Side-chain replacements in a minibinder against a bacterial DUF4267 domain-containing protein

Target sequence: MDQRQLARTQAAARVVAGSTLALAPRFGARLVLGDRTEPSPGLSWFVRALGIRDLLLGFGAIDALDNNQAAASWVQVGAMADLGDAAMTILTFGDLPWRSRIGLLAMGVGSAIVGFRAAATLD

Starting binder, 93 residues: LSEAEELLAVGTVALAAQPFVPEEMALIFALFSQGYLQYLIDYLEDAIEDADDDDDDEEEVEEAKEAIAELKKLLKEDKKLVKKYAKKAAAKQ

Predicted complex (target, then binder):
Amino acid sequence: MDQRQLARTQAAARVVAGSTLALAPRFGARLVLGDRTEPSPGLSWFVRALGIRDLLLGFGAIDALDNNQAAASWVQVGAMADLGDAAMTILTFGDLPWRSRIGLLAMGVGSAIVGFRAAATLD
Amino acid sequence: LSEAEELLAVGTVALAAQPFVPEEMALIFALFSQGYLQYLIDYLEDAIEDADDDDDDEEEVEEAKEAIAELKKLLKEDKKLVKKYAKKAAAKQ
């Protein structure tokens, strides 16, 4: 599998994930934290901001892969964000529904590995 | 925006992201977006069911029904992409 292709696909998925959080923060909060979550307006604001972070990382990586020589840096920062998300999942592990625990940890670690490996080959 | 309009926008992005995906990954991504579109539809259908029990929010229910209809159109388009890319994958074997 070409690492550039994996990085581009990851970035597209990040755009979808970021759009979910930025456009539908109540739905996004429930998806991430569980159906029983009742997001406050303040939590919704932070969820939107998190979505914007992911949108910028996703679009930045796509643009860099197509037209910019900084592709490794953009993909690496995305992987660092995924690793940070996984670390937060570990720190709050006992406060999350079991589906969120496994899903968030697997996705965060998995996407971080994909991103770090791809970035290593993109110079 | 109502939650129904927010989820329609999300579903639109899920399908619109397909061109960013290289051909080698296109089938996998189309299957992901198909599942996500179905999940969004199911989510709104559940919300309508809850509202019908004891809620006077007829406008919100109608907005959700309209969003579901549009999401179903997007799902049909996604299913066409899945068929297209599945045929391409089979032809390359």
């Amino acid at each position: 599998m070409d690492q550039r292709q994996l990085a581009r696909t990851q970035a597209a998925a990040r755009v979808v994930a970021g759009s979910t959080l930025a456009l539908a923060p109540r739905f996004g909060a429930r998806l991430v934290l569980g159906d029983r979550t009742e997001p406050s307006p303040g939590l919704s604001w932070f969820v939107r901001a998190l979505g914007i972070r992911d949108l910028l990382l996703g679009f930045g990586a796509i643009d860099a892969l197509d037209n910019n020589q900084a592709a490794a840096s953009w993909v690496q920062v995305g992987a660092m964000a995924d690793l940070g998300d996984a670390a937060m999942t570990i720190l709050t592990f006992g406060d999350l529904p079991w589906r969120s625990r496994i899903g968030l940890l697997a996705m965060g670690v998995g996407s971080a590995i994909v991103g770090f490996r791809a970035a290593a080959t993109l110079d | 925006l109502s939650e129904a309009e927010e989820l329609l926008a999300v579903g639109t992005v899920a399908l619109a992201a397909q061109p960013f995906v290289p051909e080698e990954m296109a089938l996998i991504f189309a299957l992901f977006s198909q599942g996500y579109l179905q999940y969004l539809i199911d989510y709104l259908e559940d919300a309508i069911e809850d509202a019908d029990d004891d809620d006077d929010d007829e406008e919100e229910v109608e907005e959700a029904k309209e969003a579901i209809a549009e999401l179903k159109k997007l799902l049909k388009e996604d299913k066409k992409l899945v068929k297209k890319y599945a045929k391409k994958a089979a032809a390359k074997q």

The site is a largely helical surface of the target. Its middle is mostly nonpolar, running from the small A12 and A13 through V16 and T20 to L23, F27 and L31. Target Q5, R8 and T9 form a polar end, while R30 and R48 offer positive charges toward the other. The binder covers this surface with helices 1 and 2 and the loop between them. All structures and effects on binding given here, however reasonable, are computed rather than measured. Each design is made from, and compared with, the running best, which is initially the starting binder.

Design 1. F29H/Y43W is predicted to be very harmful. In binder helix 2, F29 covers target A12 and A13, while Y43 lies against target F27 and hydrogen-bonds to R30. The new complex cannot be modelled reliably, so its contacts are unknown. A polar histidine may suit the alanine patch poorly, or tryptophan may be too bulky at position 43.

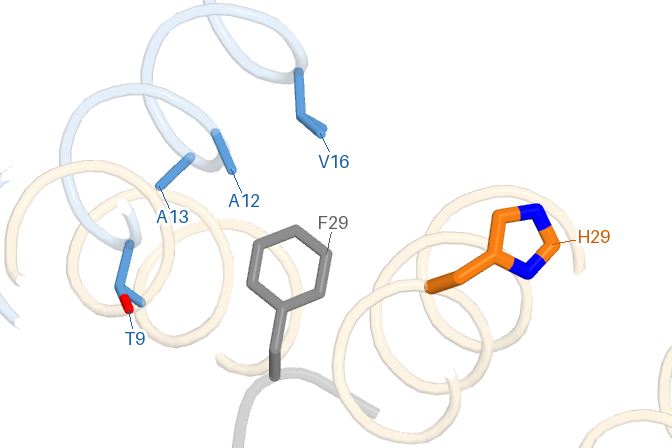
F29H laid onto the earlier pose near target A12, A13 and V16, with the old side chain gray, the new one orange and target residues blue. These views use one predicted model apiece and draw its polar contacts as dashes; only those that persist from model to model count as bonds in the text.

Design 2. E3L/Y36L ranks far worse than the running best. Binder E3, in helix 1, forms a salt bridge with target R30, and binder Y36, in helix 2, meets target V16 and hydrogen-bonds to T20. Leucine can supply neither polar interaction, which may be why no dependable binding mode emerges.

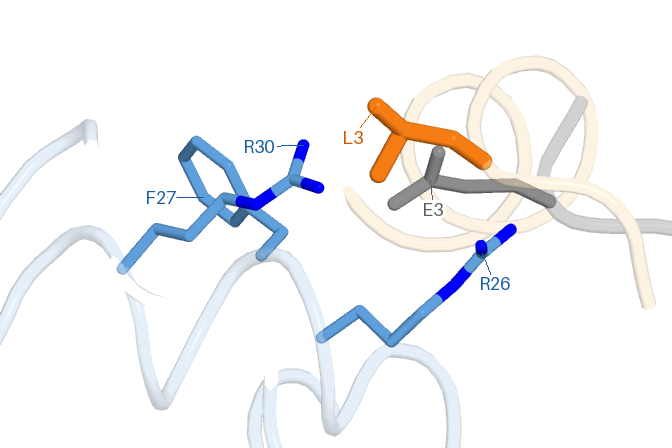
E3L with target R26, F27 and R30.

Design 3. E3Q/A9G is expected to hurt greatly. Glutamine keeps the shape of binder E3 but lacks the charge that pairs with target R30. Binder A9 only grazes target L23, so any cost of glycine more likely comes from loosening helix 1. The binder's placement becomes uncertain, and either replacement could be responsible.

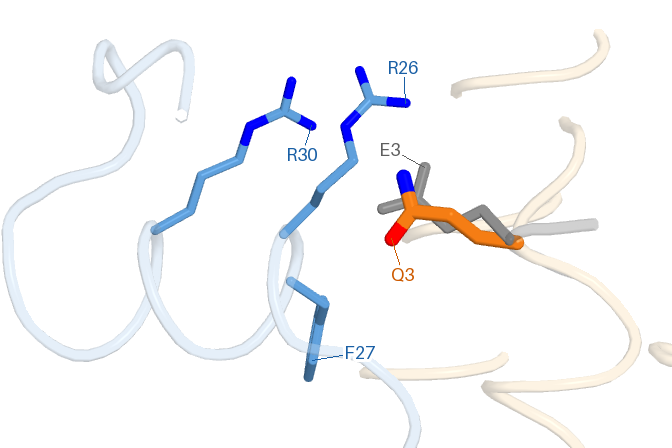
E3Q beside target R26, F27 and R30.

Design 4. With E6D/L7F, the modelled interaction gets much weaker. In helix 1, binder E6 lies along target L23 and A24 and forms a salt bridge with R48, while binder L7 rests on target F27. The new contacts cannot be assigned. Aspartate keeps the charge but may fall short of the arginine, and phenylalanine may crowd the target's ring.

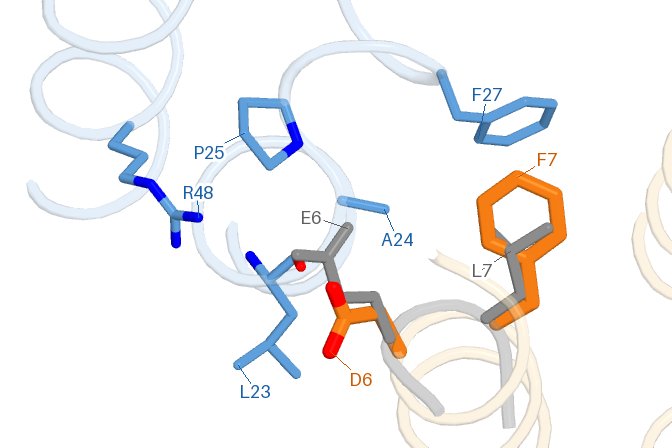
E6D/L7F with target L23, A24, F27 and R48.

Design 5. P22T/M25N ranks worse. Binder P22, in the loop, touches target Q5 and R8; threonine hydrogen-bonds to Q5 but leaves R8. Binder M25, in helix 2, spans target M1, L6 and T9, whereas asparagine reaches only T9, with a hydrogen bond. Binder E24 also loses its hydrogen bond to target Q5. The new polar bonds apparently do not repay the lost contacts.

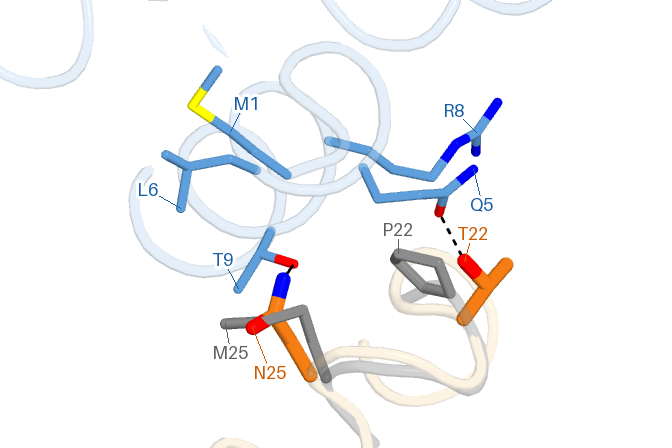
P22T/M25N with target M1, Q5, L6, R8 and T9.

Design 6. M25H/Y43F is predicted to be harmless but brings no gain, so it is not carried forward. Histidine gives up target M1, keeps L6 and T9, and adds contact with Q5 and a hydrogen bond to T9. Phenylalanine stays against target F27 but has no hydroxyl for R30. The replacements may each be neutral, or a gain at one may cancel a loss at the other.

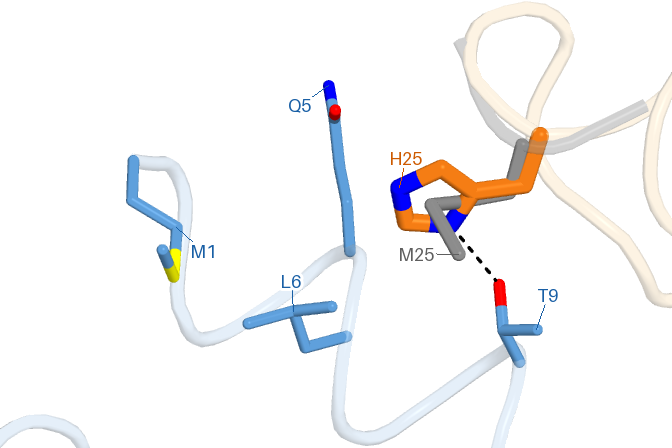
M25H among target M1, Q5, L6 and T9.

Design 7. V10I/F20A makes the modelled interaction much weaker. Both lie in helix 1. Isoleucine keeps valine's contacts with target T20 and L23 and adds A24 and F27. Alanine retains the backbone hydrogen bond to target R8 but loses the ring's contacts with F59 and I62. The salt bridge from binder E6 to target R48 also disappears. Lost nonpolar cover is a plausible cause, although the larger isoleucine may also displace the helix.

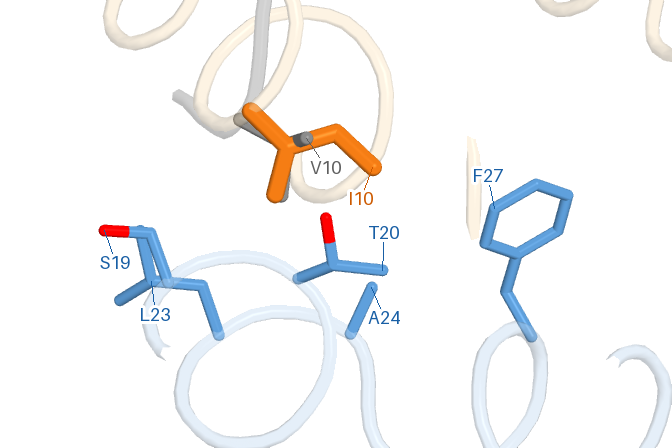
V10I with target T20, L23, A24 and F27.

Design 8. A9N/F29Y is predicted to be strongly harmful. Binder A9 sits at the fringe of target L23, and binder F29 lies over target A12 and A13; the altered binder has no well-defined position. Asparagine is a poorer helix former than alanine, and the tyrosine hydroxyl may find no partner on the alanine patch.

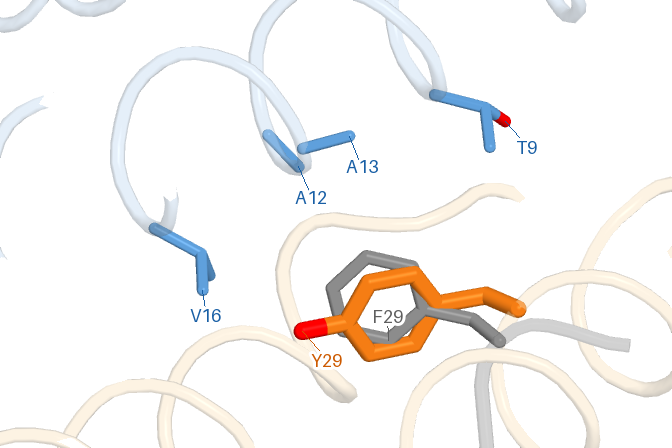
F29Y near target T9, A12, A13 and V16.

Design 9. L7A/A9M ranks much worse. Alanine removes most of the side chain with which binder L7 meets target F27, while methionine adds length where binder A9 scarcely reaches target L23. The resulting model is too uncertain to show contacts, but bulk at the margin seems no substitute for cover on the target's aromatic ring.

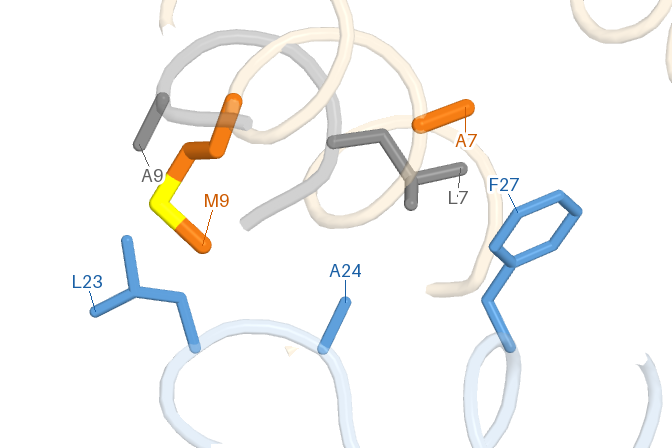
L7A/A9M with target L23, A24 and F27.

Design 10. M25H/F29E is expected to hurt badly. Binder M25 originally meets target M1, L6 and T9, and binder F29 meets A12 and A13; neither new side chain can be placed with assurance. Because M25H is tolerated in design 6, suspicion falls on F29E, which would bury a negative charge against the target's methyl groups.

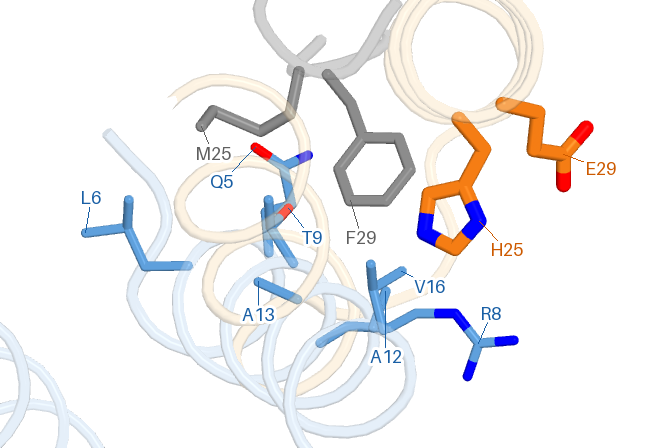
M25H/F29E laid onto the earlier pose, with target Q5, L6, T9, A12 and A13.

Design 11. After E3H/V21I, the modelled interaction is far weaker. Histidine, mostly uncharged, is unlikely to reproduce the salt bridge from binder E3 to target R30. Binder V21 only brushes target T9 and A12, and its loop may lack room for isoleucine. There is no trustworthy structure to distinguish these explanations.

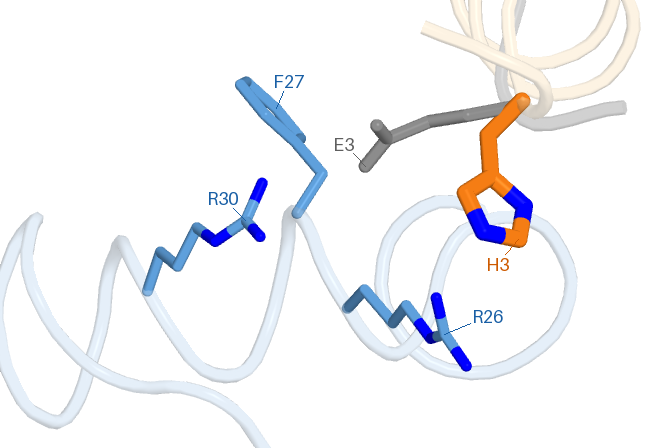
E3H near target R26, F27 and R30.

Design 12. A14T/M25H is predicted to be helpful and becomes the running best. In helix 1, binder A14 hardly reaches target V16, whereas the larger threonine sits against it. Histidine again trades target M1 for Q5, keeps L6 and T9, and hydrogen-bonds to T9, a mixture that seems suited to this partly polar end. Unlike design 6, this design also has T14 and retains Y43, so the gain cannot be assigned to one replacement. Both are carried forward.

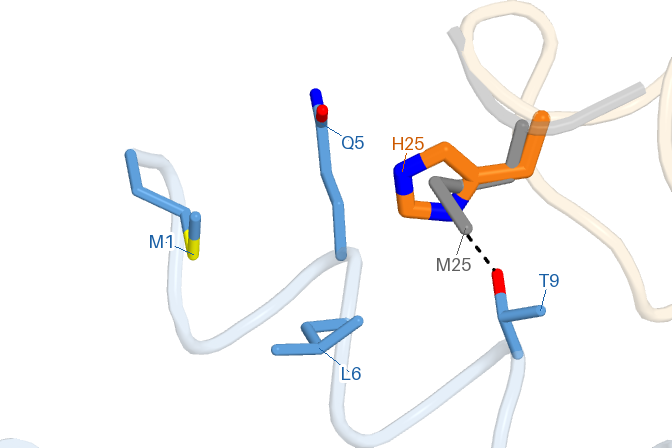
M25H with target M1, Q5, L6 and T9.

Design 13. V10P/P22L ranks far worse than the new running best. Binder V10 contacts target T20 and L23, and binder P22 contacts Q5 and R8; afterwards the arrangement of the chains is unclear. Proline within helix 1 removes a backbone hydrogen-bond donor and probably distorts the helix, while taking proline out of the loop may relax the turn.

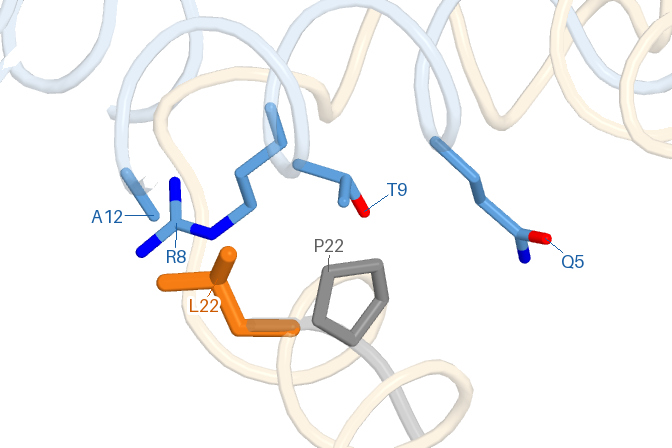
P22L laid onto the earlier pose beside target Q5, R8, T9 and A12.

Design 14. E3M/A17K is expected to hurt severely. Methionine cannot replace the charge pairing of binder E3 with target R30. Binder A17, in helix 1, lightly touches target A12 and V16, a nonpolar spot where a long, charged lysine would probably fit poorly. These remain inferences, since no reliable complex is obtained.

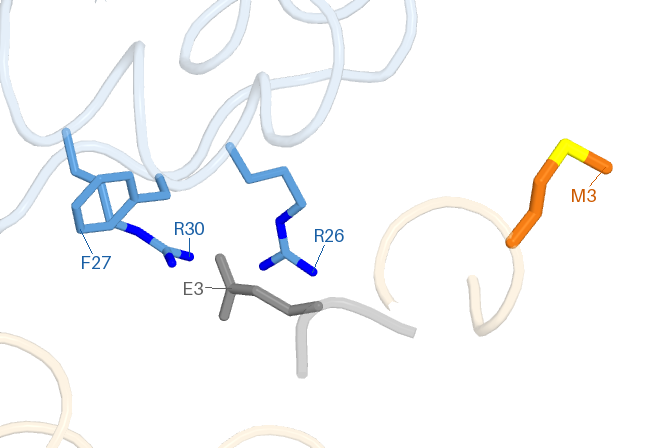
E3M laid onto the earlier pose with target R26, F27 and R30.

Design 15. F20L/H25F is predicted to be highly harmful. Binder F20 reaches target F59 and I62, and binder H25 sits among target Q5, L6 and T9; the new contacts are unresolved. Leucine offers a smaller nonpolar surface at position 20, while phenylalanine at 25 keeps a ring but cannot hydrogen-bond to target T9.

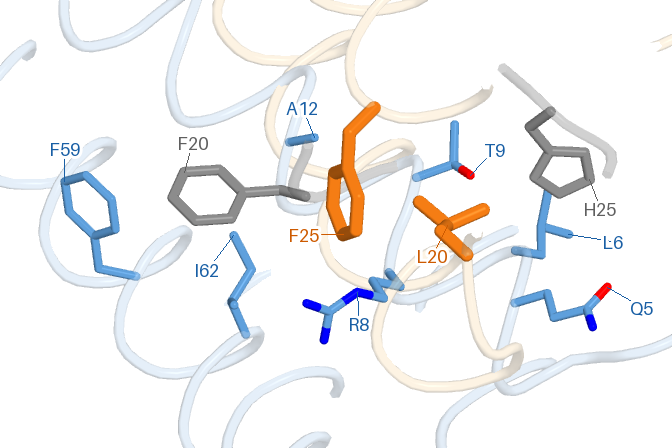
F20L/H25F laid onto the earlier pose, with target Q5, L6, R8, T9, F59 and I62.

Design 16. With F20L/E24P, the modelled interaction gets stronger, and both replacements join the running best. Leucine keeps the backbone hydrogen bond to target R8 and the contact with I62, exchanging F59 for A12. Proline still touches target Q5 but loses glutamate's hydrogen bond, and binder F29 slips off target A13. These contacts do not readily explain the gain; proline may steady the start of helix 2. Since leucine is accommodated here, H25F is the likelier culprit in design 15.

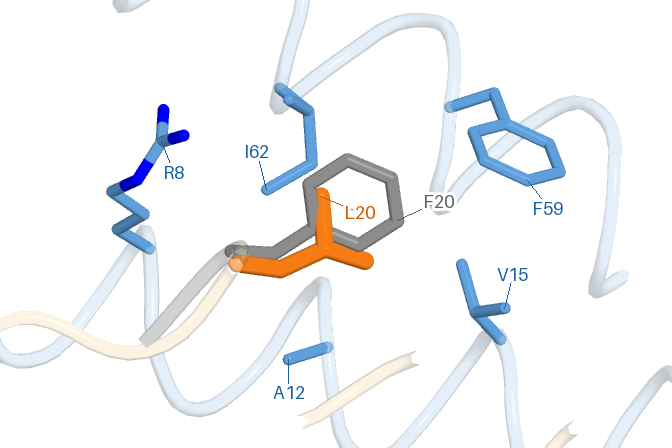
F20L with target R8, A12, V15, F59 and I62.

Design 17. V21L/H25A ranks much worse. Alanine is too short to reproduce the contacts of binder H25 with target Q5, L6 and T9, and its side chain cannot hydrogen-bond. Leucine enlarges a loop position that only skims target T9 and A12. The binding mode becomes doubtful, and both replacements may contribute.

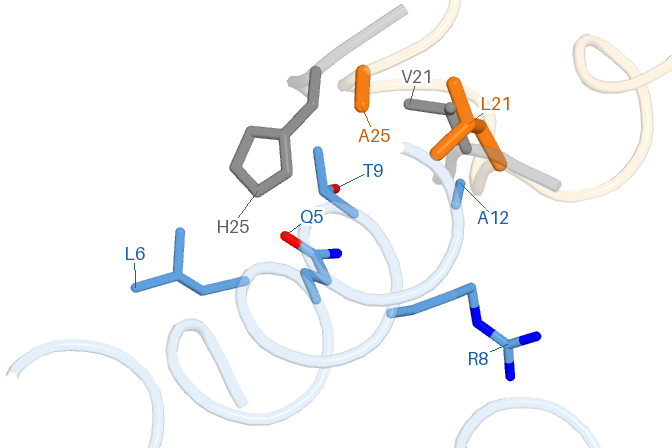
V21L/H25A near target Q5, L6, R8, T9 and A12.

Design 18. E62Q/K73P ranks about the same and is not kept. Both binder positions lie in helix 3 and make no lasting contact with the target before or after. This probably explains the lack of effect, although a proline within a helix could still compromise the binder's own stability.

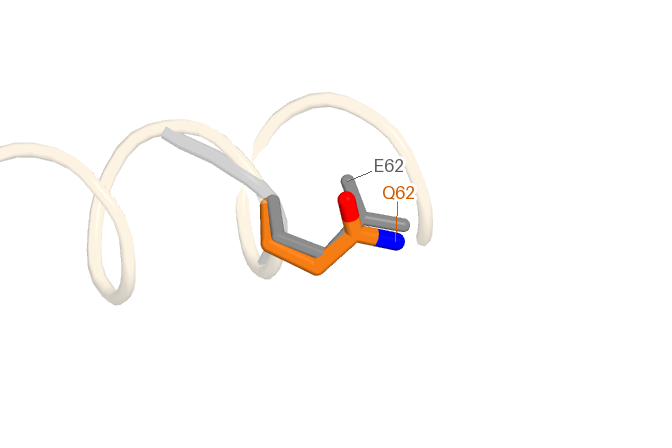
E62Q on the binder, with no target residue near enough to be drawn.

The best overall is design 16, which carries A14T/F20L/E24P/M25H. It ranks better than the starting binder, and its interface is predicted with confidence.

Final binder: LSEAEELLAVGTVTLAAQPLVPEPHALIFALFSQGYLQYLIDYLEDAIEDADDDDDDEEEVEEAKEAIAELKKLLKEDKKLVKKYAKKAAAKQ

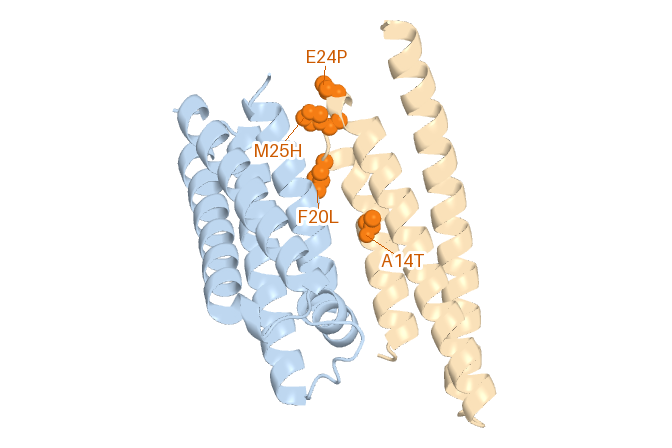
The whole final complex, with the target pale blue, the binder pale orange and side chains that differ from the start as orange spheres.

For this target, the predictions favor a continuous nonpolar face with well-placed polar partners. Binder L7, Y36, Y39, L40 and Y43 surround target F27; binder V10 and V13 cover target S19, T20 and L23; and binder T14, F32 and Y36 meet target V16, with the Y36 hydroxyl bonding to target T20. Phenylalanine is favored at binder position 29, over target A12. So are glutamates at binder positions 3 and 6, paired with target R30 and R48. At the polar end, the favored combination is binder L20 against target A12 and I62 with its backbone bonded to R8, prolines at 22 and 24, and a histidine at 25 that both touches target L6 and hydrogen-bonds to T9.

Because replacements come in pairs, what to avoid at any single position is an inference. The predictions disfavor designs that remove the charge at binder position 3, shorten the side chain at 6 or 7, reduce 20 or 25 to alanine, or add polarity at 29. They also disfavor designs that replace the small A9, A17 or V21, remove the loop proline, or put proline inside helix 1.